The target is frataxin from Anaeramoeba flamelloides.

Target sequence: MKATSREIFSTPTEEPLTSQSNNFSEIERESFSKEMITEEYQPIYSEDRHTLVNFSQLAEKKLKELLTYLRQFEDDFISYDENYETFLEKGLLSIFFSLKGNYIINKHSGTQKIWFVSPLSGNDTFFYDCKVSNWINSEGQNLDQRLENELEIIIGKH

Starting minibinder sequence: SIREVLKTFLRLIARSDLSEEQKEKIMSFFSENNPNMYEKYGNEDDLVEALVSLLASTGLDDLIGRFIDLVKKEQ

Folding the sequences together gives this model.
């Protein structure tokens, strides 16, 4: 009369957990082996939850890196435009030039992209490419390079 | 000043819990006005009116009062 009350529990026996773990391990091992065979796996796409978490962390890290660059060269930007300002708030980076306009660089979780709004060039989007470990647009341009080039254009005619 | 109005608005938006759809509408407004707000709006009252209208059309009516109060404090 073992496990009769346990079969009412919806799990017929406690031993199926052990045997199911063995069978479940075989299923997991098979699935894992198939993914290993593909060779093209990337950490970002492994799971939807992992992808979303990795996107948010990677995007925030990038925006903080851009802010550090903007602050590191703040004197150059202020020399061009004494009203120059920048701030980063919860995944939104803004760069103000009273003479040229506003940059808005924002993480967008719904598309897993960084949206780029430029007063010089208009709109663009950047996605994280694991193979190059950087944010690139559809033309293969690096986000850092795009912003640096535009800022050089804005202030280079000093 | 128009810059202070824009800064106040963007900080309010960044600190608020917006849905992805609401974020898209806000970003679209700024995209459509890529020639600087400074060029498009001749004074800050016109810009404030446009941003209040944007909040209303985006379903962010509860942010309108806070936005107006914050703009007044910057004066």
């Amino acid at each position: 009369m073992k496990a009769t009350s346990r079969e009412i529990f919806s799990t017929p026996t406690e031993e199926p957990l052990t045997s199911q773990s063995n069978n479940f391990s075989e299923i997991e091992r098979e699935s894992f082996s198939k993914e290993m065979i593909t060779e093209e796996y990337q950490p970002i796409y492994s799971e939807d939850r992992h992808t979303l978490v990795n996107f948010s962390q990677l995007a925030e890290k990038k925006l903080k890196e851009l802010l550090t660059y903007l602050r590191q060269f703040e004197d150059d930007f202020i020399s061009y435009d004494e009203n120059y300002e920048t701030f980063l708030e919860k995944g939104l980076l803004s760069i103000f030039f009273s003479l040229k306009g506003n940059y808005i660089i924002n993480k967008h979780s719904g598309t897993q992209k960084i949206w780029f709004v430029s007063p010089l060039s208009g709109n663009d989007t950047f996605f994280y490419d694991c193979k190059v470990s950087n944010w690139i647009n559809s033309e293969g341009q690096n986000l850092d390079q795009r912003l640096e080039n535009e800022l050089e254009i804005i202030i280079g005619k000093h | 000043s128009i810059r202070e109005v824009l800064k106040t608005f963007l900080r309010l938006i960044a600190r608020s819990d917006l849905s992805e759809e609401q974020k898209e509408k806000i970003m679209s407004f700024f995209s459509e006005n890529n020639p600087n707000m400074y060029e498009k709006y001749g004074n800050e009252d016109d810009l404030v009116e446009a941003l209040v209208s944007l909040l209303a059309s985006t379903g962010l009516d509860d942010l309108i009062g806070r936005f107006i109060d914050l703009v007044k404090k910057e004066q």

All structures and binding outcomes here are computed predictions, not measurements.

What does L10A/E20L/M37Q do to the starting binder? Its Leu10, in helix 1, packs against target Phe96 and Ile104; Glu20, in helix 2, hydrogen-bonds to the backbone of target Ser109 and Gly110; loop residue Met37 has no stable contact. Predicted binding is greatly reduced, and no reliable pose emerges. Losing both hydrophobic bulk and a hydrogen-bond acceptor may be responsible, though the substitutions cannot be judged separately.

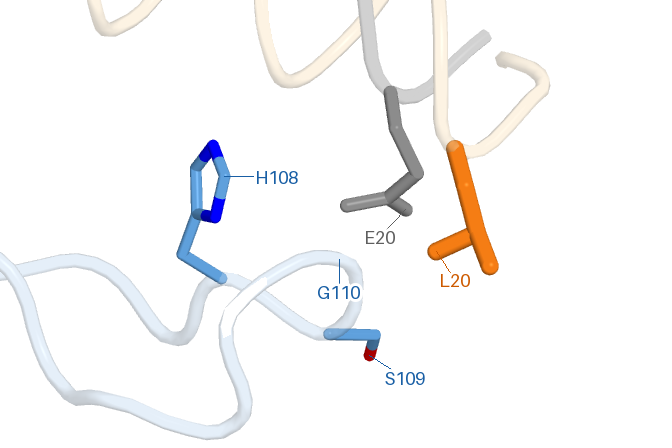
E20L is shown beside target His108, Ser109 and Gly110, with the old side chain gray, the new one orange and target residues blue. Each close-up shows one of several predicted models, with close polar atoms joined by dashes; a bond that most other predictions lack is treated as absent in the text.

What happens with L10S alone, at the leucine that rests on target Phe96 and Ile104? The substitution is predicted to weaken binding, and the binder's placement is again uncertain. A small polar serine probably cannot cover this hydrophobic patch.

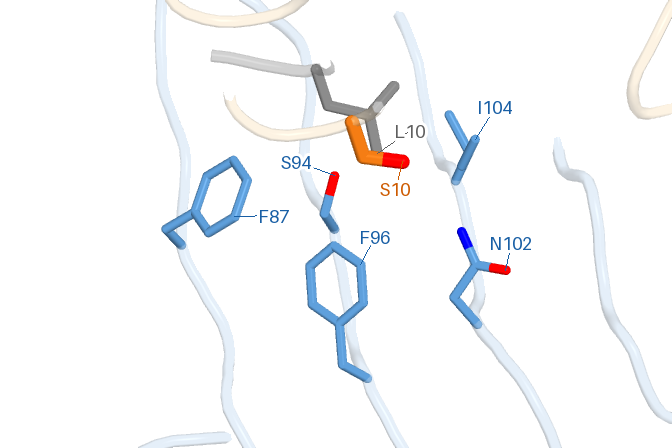
L10S is shown with target Phe87, Phe96 and Ile104.

How does E24M fare, given that binder Glu24 in helix 2 hydrogen-bonds to target His108 and lies against Trp115? Predicted binding is improved, and this candidate becomes the parent sequence. Met24 keeps only the Trp115 contact, while binder Glu20 loses its backbone hydrogen bonds. Methionine is a reasonable partner for an indole ring, but these contacts do not explain the gain.

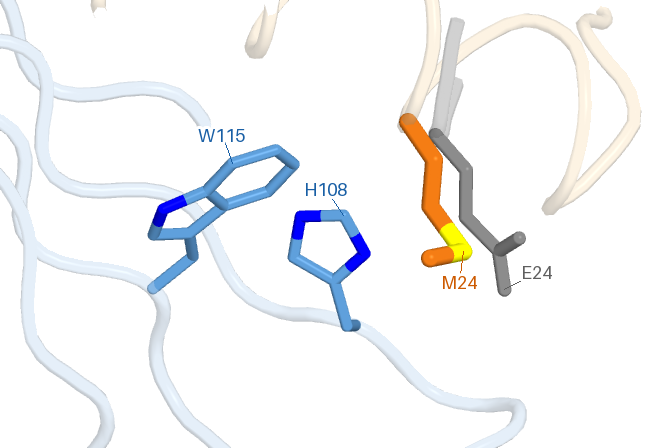
E24M is shown with target His108 and Trp115.

What follows from K7Y/A14V/M27R? In helix 1, Lys7 forms a salt bridge with target Glu85 and touches Phe87 and Phe96, while Ala14 meets target Glu89 and Leu92. Met27, in helix 2, rests on target Ile104 and Trp115. The modelled interface deteriorates. Tyr7 trades the salt bridge for a hydrogen bond to the target's Thr86 backbone, Val14 adds contact with target Lys90, and Arg27 hydrogen-bonds to target Asn106. The lost charge pair, or a positive charge at position 27, may outweigh these additions.

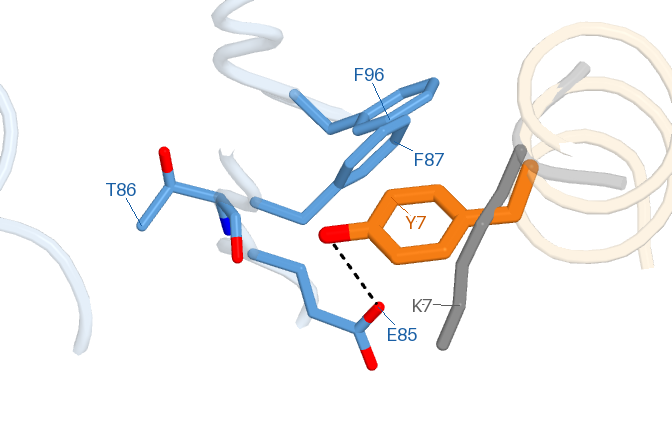
K7Y is shown with target Glu85, Thr86, Phe87 and Phe96.

What about L6Y/M27K/M37R? Binder Leu6, in helix 1, grazes target Phe96 and Asn102, Met27 sits on target Ile104 and Trp115, and Met37 brushes target Asn102. The combination is predicted to be severely damaging, leaving no dependable pose. Both candidates with a basic residue at position 27 fall behind, which hints at a poor match, although other substitutions accompany it each time.

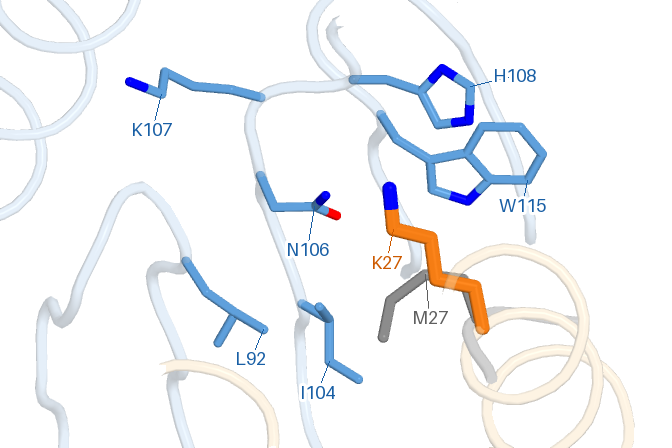
M27K is shown with target Ile104, Asn106, His108 and Trp115.

How does the interface respond when M27D alone replaces the methionine lying on target Ile104 and Trp115? The substitution is expected to enhance affinity greatly and is carried forward. Asp27 hydrogen-bonds to target Asn106 and His108 while still touching Trp115. Binder Glu20 regains its backbone hydrogen bonds, although Ser31 loses its bond to target Asn123. A carboxylate probably suits this site because it accepts hydrogen bonds from both the amide and the imidazole, a role that methionine, lysine and arginine fill poorly.

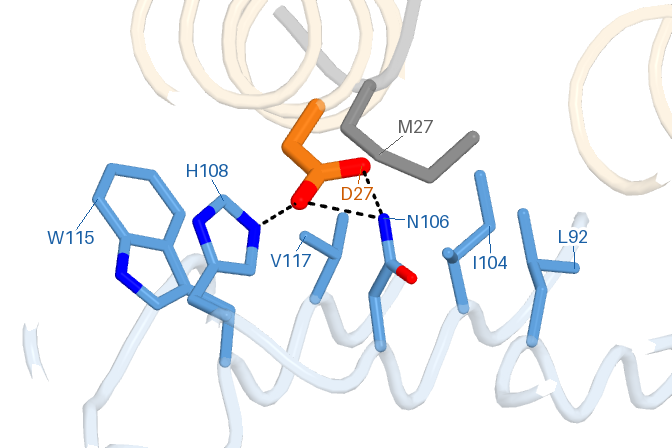
M27D is shown with target Asn106, His108, Trp115 and Val117.

What is the effect of F30Y/S31M/P35F? In helix 2, Phe30 contacts target Ile104 and Ser31 skims target Val117, Gly122 and Asn123; loop residue Pro35 lies on target Pro119. Predicted binding is reduced. Tyr30 stays on Ile104, Phe35 moves onto it too, and Met31 packs against target Trp115, Val117 and Asn123. Binder Glu20, however, loses its hydrogen bonds to target His108 and Ser109. The added bulk may shift helix 2 away from these polar partners.

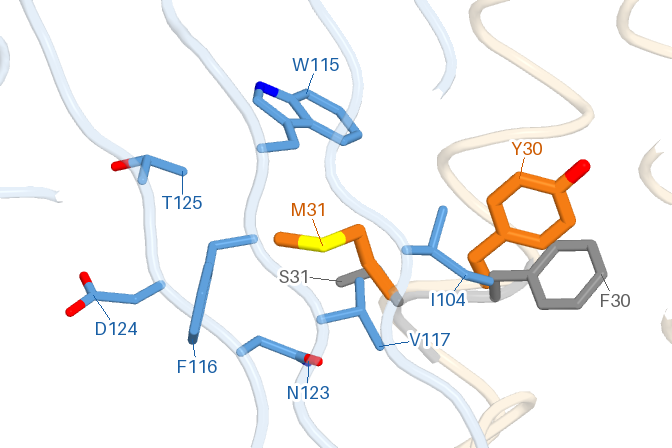
S31M and F30Y are shown with target Ile104, Trp115, Val117 and Asn123, with the old binder laid onto the new pose.

Where does R3K/K7A/E20R lead? Arg3, in helix 1, hydrogen-bonds to the target's Asn83 backbone and touches Phe96; Lys7 pairs with target Glu85; Glu20 bonds to target His108 and the Ser109 and Gly110 backbone. This candidate is expected to reduce affinity. Lys3 keeps the Asn83 bond and pairs with Glu85, Ala7 touches only target Phe87, and Arg20 meets target Gly110 and Thr111 without hydrogen bonding. The charge reversal is a plausible cause, since arginine cannot accept hydrogen bonds from backbone NH groups, but the shortened side chain at position 7 may contribute.

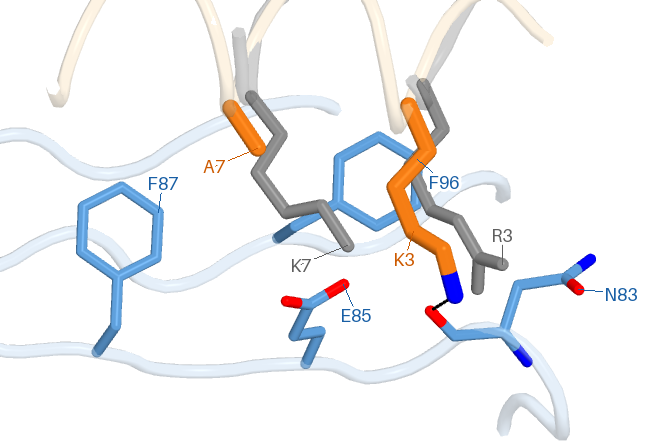
R3K and K7A are shown with target Asn83, Glu85, Phe87 and Phe96.

What does K23I do, where binder Lys23 in helix 2 hydrogen-bonds to the backbone of target Lys107? It is predicted to weaken binding sharply. Ile23 touches target His108 but makes no hydrogen bond, and binder Arg11 loses contact with target Phe87. Lysine's long reach and terminal donor group therefore appear important here.

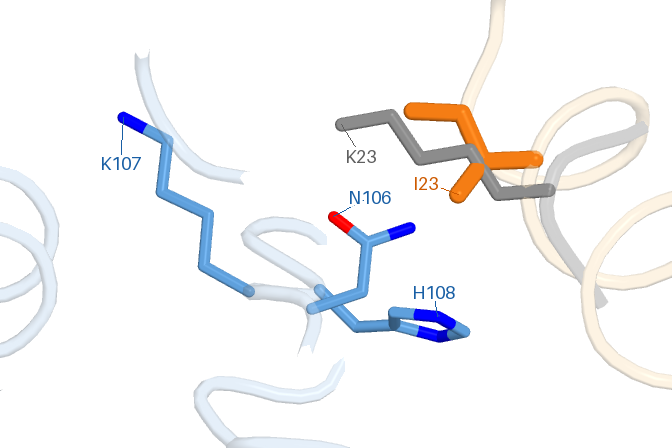
K23I is shown with target Asn106, Lys107 and His108.

How does R11K/E20D/M24E compare with the parent sequence? Arg11, in helix 1, lies on target Phe87; Glu20 bonds to target His108, Ser109 and Gly110; Met24 touches target His108 and Trp115. The modelled interface improves, and all three substitutions are kept. Lys11 contacts target Phe87 and Glu89, and the restored Glu24 rests on Trp115. Asp20 gives up the His108 bond but hydrogen-bonds to the backbone of target Ser109, Gly110 and Thr111, and to the Thr111 side chain. The shorter acid may fit this loop more closely, though its contribution is not isolated.

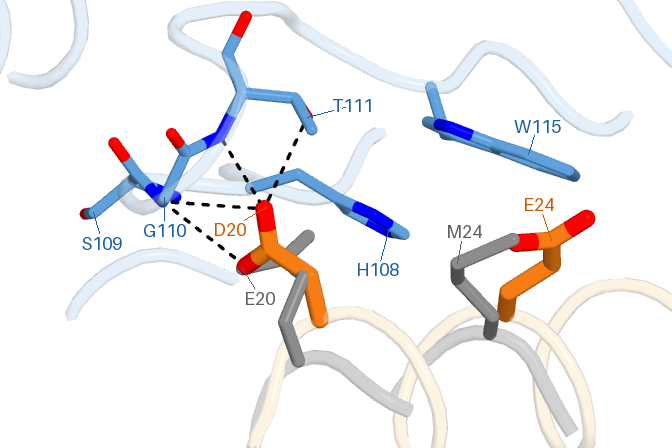
E20D and M24E are shown with target His108, Ser109, Gly110, Thr111 and Trp115.

What comes of L6R/R15F/K23W? Binder Leu6 lightly touches target Phe96 and Asn102, Arg15 in helix 1 forms a salt bridge with target Glu89, and Lys23 bonds to the target's Lys107 backbone. Predicted binding is greatly reduced. Arg6 packs against Phe96 and Asn102, Phe15 against target Glu89 and Lys90, and Trp23 against target Leu92 and His108. The salt bridge and backbone bond disappear, as does the bond from binder Asp27 to target Asn106. The new packing apparently cannot replace these polar links.

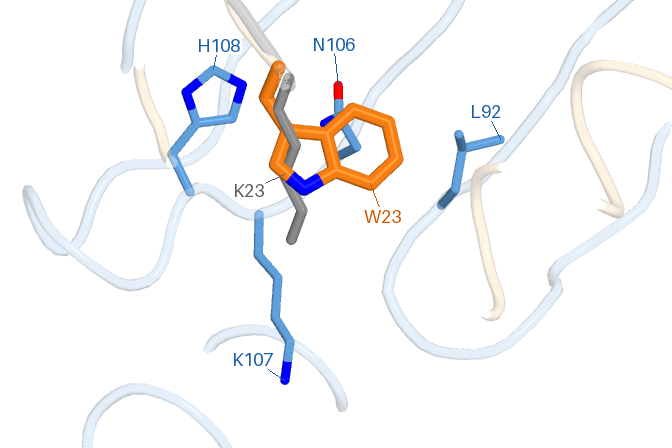
K23W is shown with target Leu92, Asn106, Lys107 and His108.

And what of R15F/K23W/S31N, which alters the same partners of target Glu89 and Lys107, along with the serine near target Val117, Gly122 and Asn123? This candidate is predicted to be damaging. Asn31 sits more firmly against the serine's neighbours, and binder Lys11 picks up a salt bridge with Glu89. Trp23 spreads over target Leu92, Asn106 and His108 without the backbone bond, whose absence may again be costly.

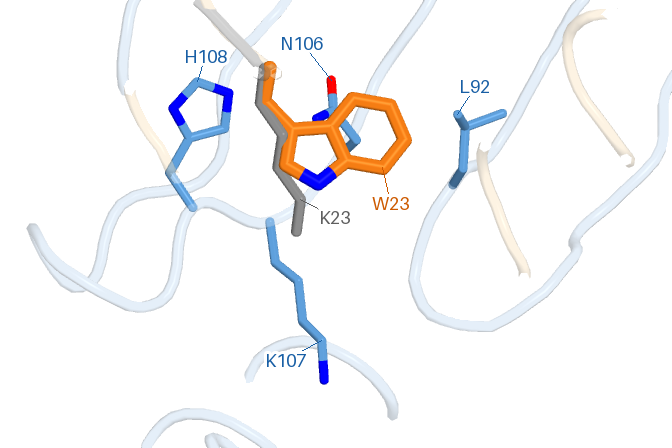
K23W is shown among target Leu92, Asn106, Lys107 and His108.

What does R15F do by itself, replacing the arginine paired with target Glu89? It is expected to reduce affinity. Phe15 touches target Glu89 and Lys90 but forms no salt bridge. An aromatic ring seems a poor exchange on this charged surface, and the substitution probably accounts for part of the two preceding losses.

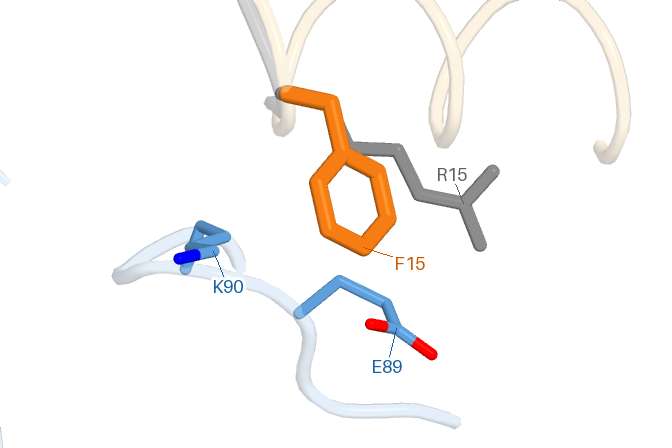
R15F is shown with target Glu89 and Lys90.

How does K23W/S31N/E49Q behave? Binder Lys23 holds the target's Lys107 backbone, Ser31 sits loosely near target Asn123, and Glu49 in helix 3 has no persistent contact. The modelled interface deteriorates. Asn31 gains a hydrogen bond to the Asn123 backbone, Gln49 remains uninvolved, and Trp23 lies on target Leu92 and His108 without bonding to Lys107. Tryptophan is never tested alone, but the isoleucine result makes that missing bond the likeliest explanation.

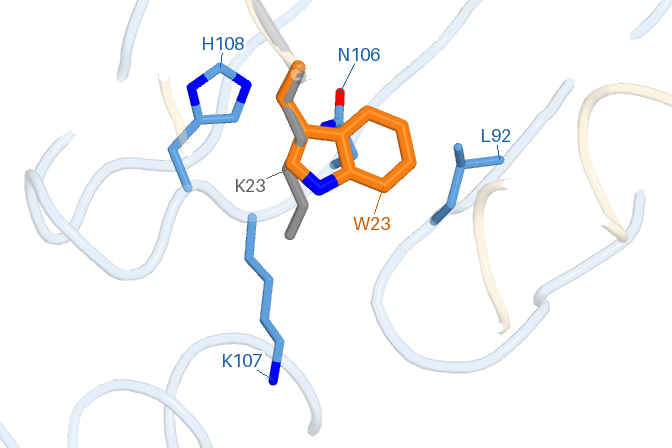
K23W is shown next to target Leu92, Lys107 and His108.

What results from R3Q/E4A/D27E? Binder Arg3 bonds to the target's Asn83 backbone and pairs with Glu85; Glu4, also in helix 1, sits near that same negative charge; Asp27 bonds to target Asn106 and His108. The combination is predicted to be advantageous and becomes the parent sequence. Gln3 hydrogen-bonds to both Asn83 and Glu85, Ala4 makes no lasting contact, and Glu27 keeps the aspartate's bonds while packing against target His108, Trp115 and Val117. Binder Tyr38 gains a hydrogen bond to target Asn102. Relief of charge repulsion and the longer acid's reach could each help, but neither is tested separately.

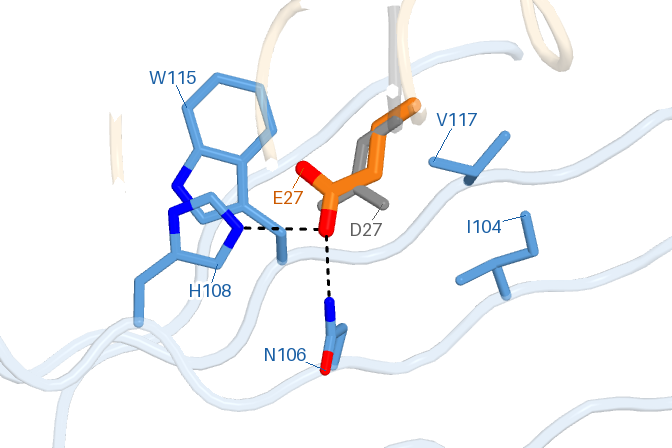
D27E is shown with target Asn106, His108, Trp115 and Val117.

What does E24F do at the binder glutamate resting on target Trp115? Predicted binding is essentially unchanged, and the parent sequence stays. Phe24 contacts the same tryptophan. Glutamate, methionine and phenylalanine all reach this ring, suggesting that the position accepts varied chemistry.

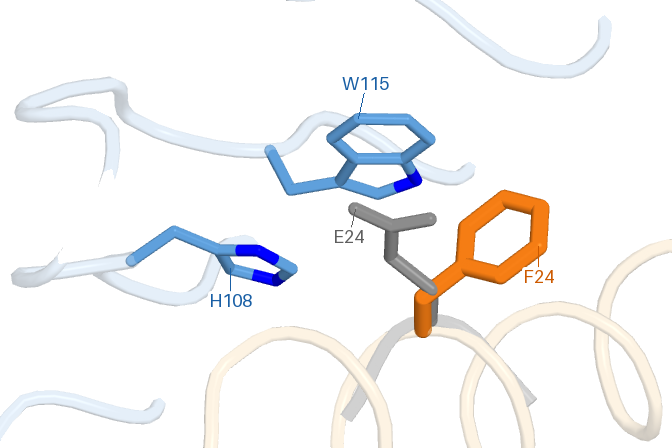
E24F is shown with target His108 and Trp115.

How does L6I fare, where binder Leu6 now packs against target Phe96? It is predicted to be tolerated, with no clear gain, so it is not adopted. Ile6 keeps the contact, although binder Tyr38 loses its bond to target Asn102. The two similarly sized hydrophobic side chains probably serve equally well.

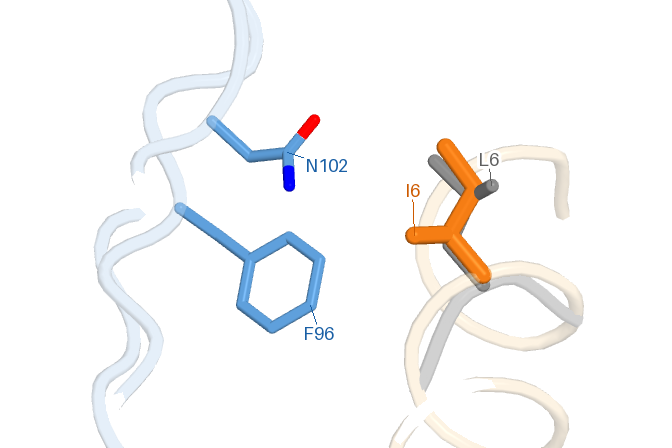
L6I is shown with target Phe96 and Asn102.

The best design overall differs from the start by R3Q/E4A/R11K/E20D/M27E. Its predicted binding is greatly improved, and its interface is modelled with confidence.

Final sequence: SIQAVLKTFLKLIARSDLSDEQKEKIESFFSENNPNMYEKYGNEDDLVEALVSLLASTGLDDLIGRFIDLVKKEQ

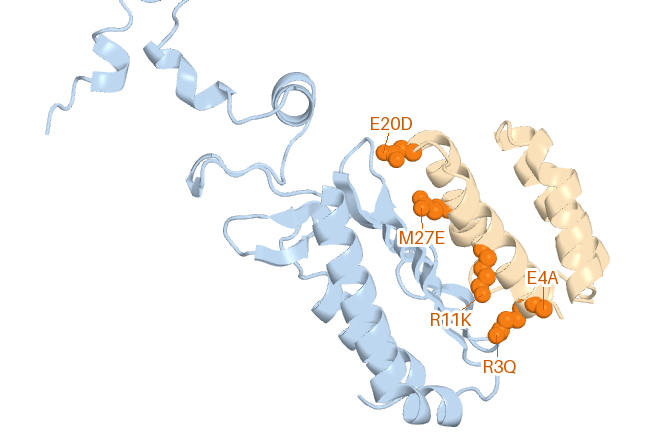
The whole final complex is shown with the target pale blue, the binder pale orange and side chains that differ from the start as orange spheres.

The predictions favor a binder that combines a hydrophobic centre with well-placed polar links. The best-supported features are an acid at binder position 27 for target Asn106 and His108, Lys23 for the target's Lys107 backbone, Arg15 for target Glu89, and Leu10 on target Phe96 and Ile104. With less direct evidence, they favor Asp20 at the target loop from Ser109 to Thr111, and Gln3, Ala4 and Lys7 around target Glu85. Binder Phe30 adds packing on target Ile104, position 6 takes leucine or isoleucine against target Phe96, and position 24 allows varied side chains against target Trp115.

The predictions argue against a small polar residue at position 10 and against trading the polar links at 15 and 23 for hydrophobic bulk. Basic residues at 20 or 27, and added bulk across 30, 31 and 35, also look unfavorable, though these appear only in combinations.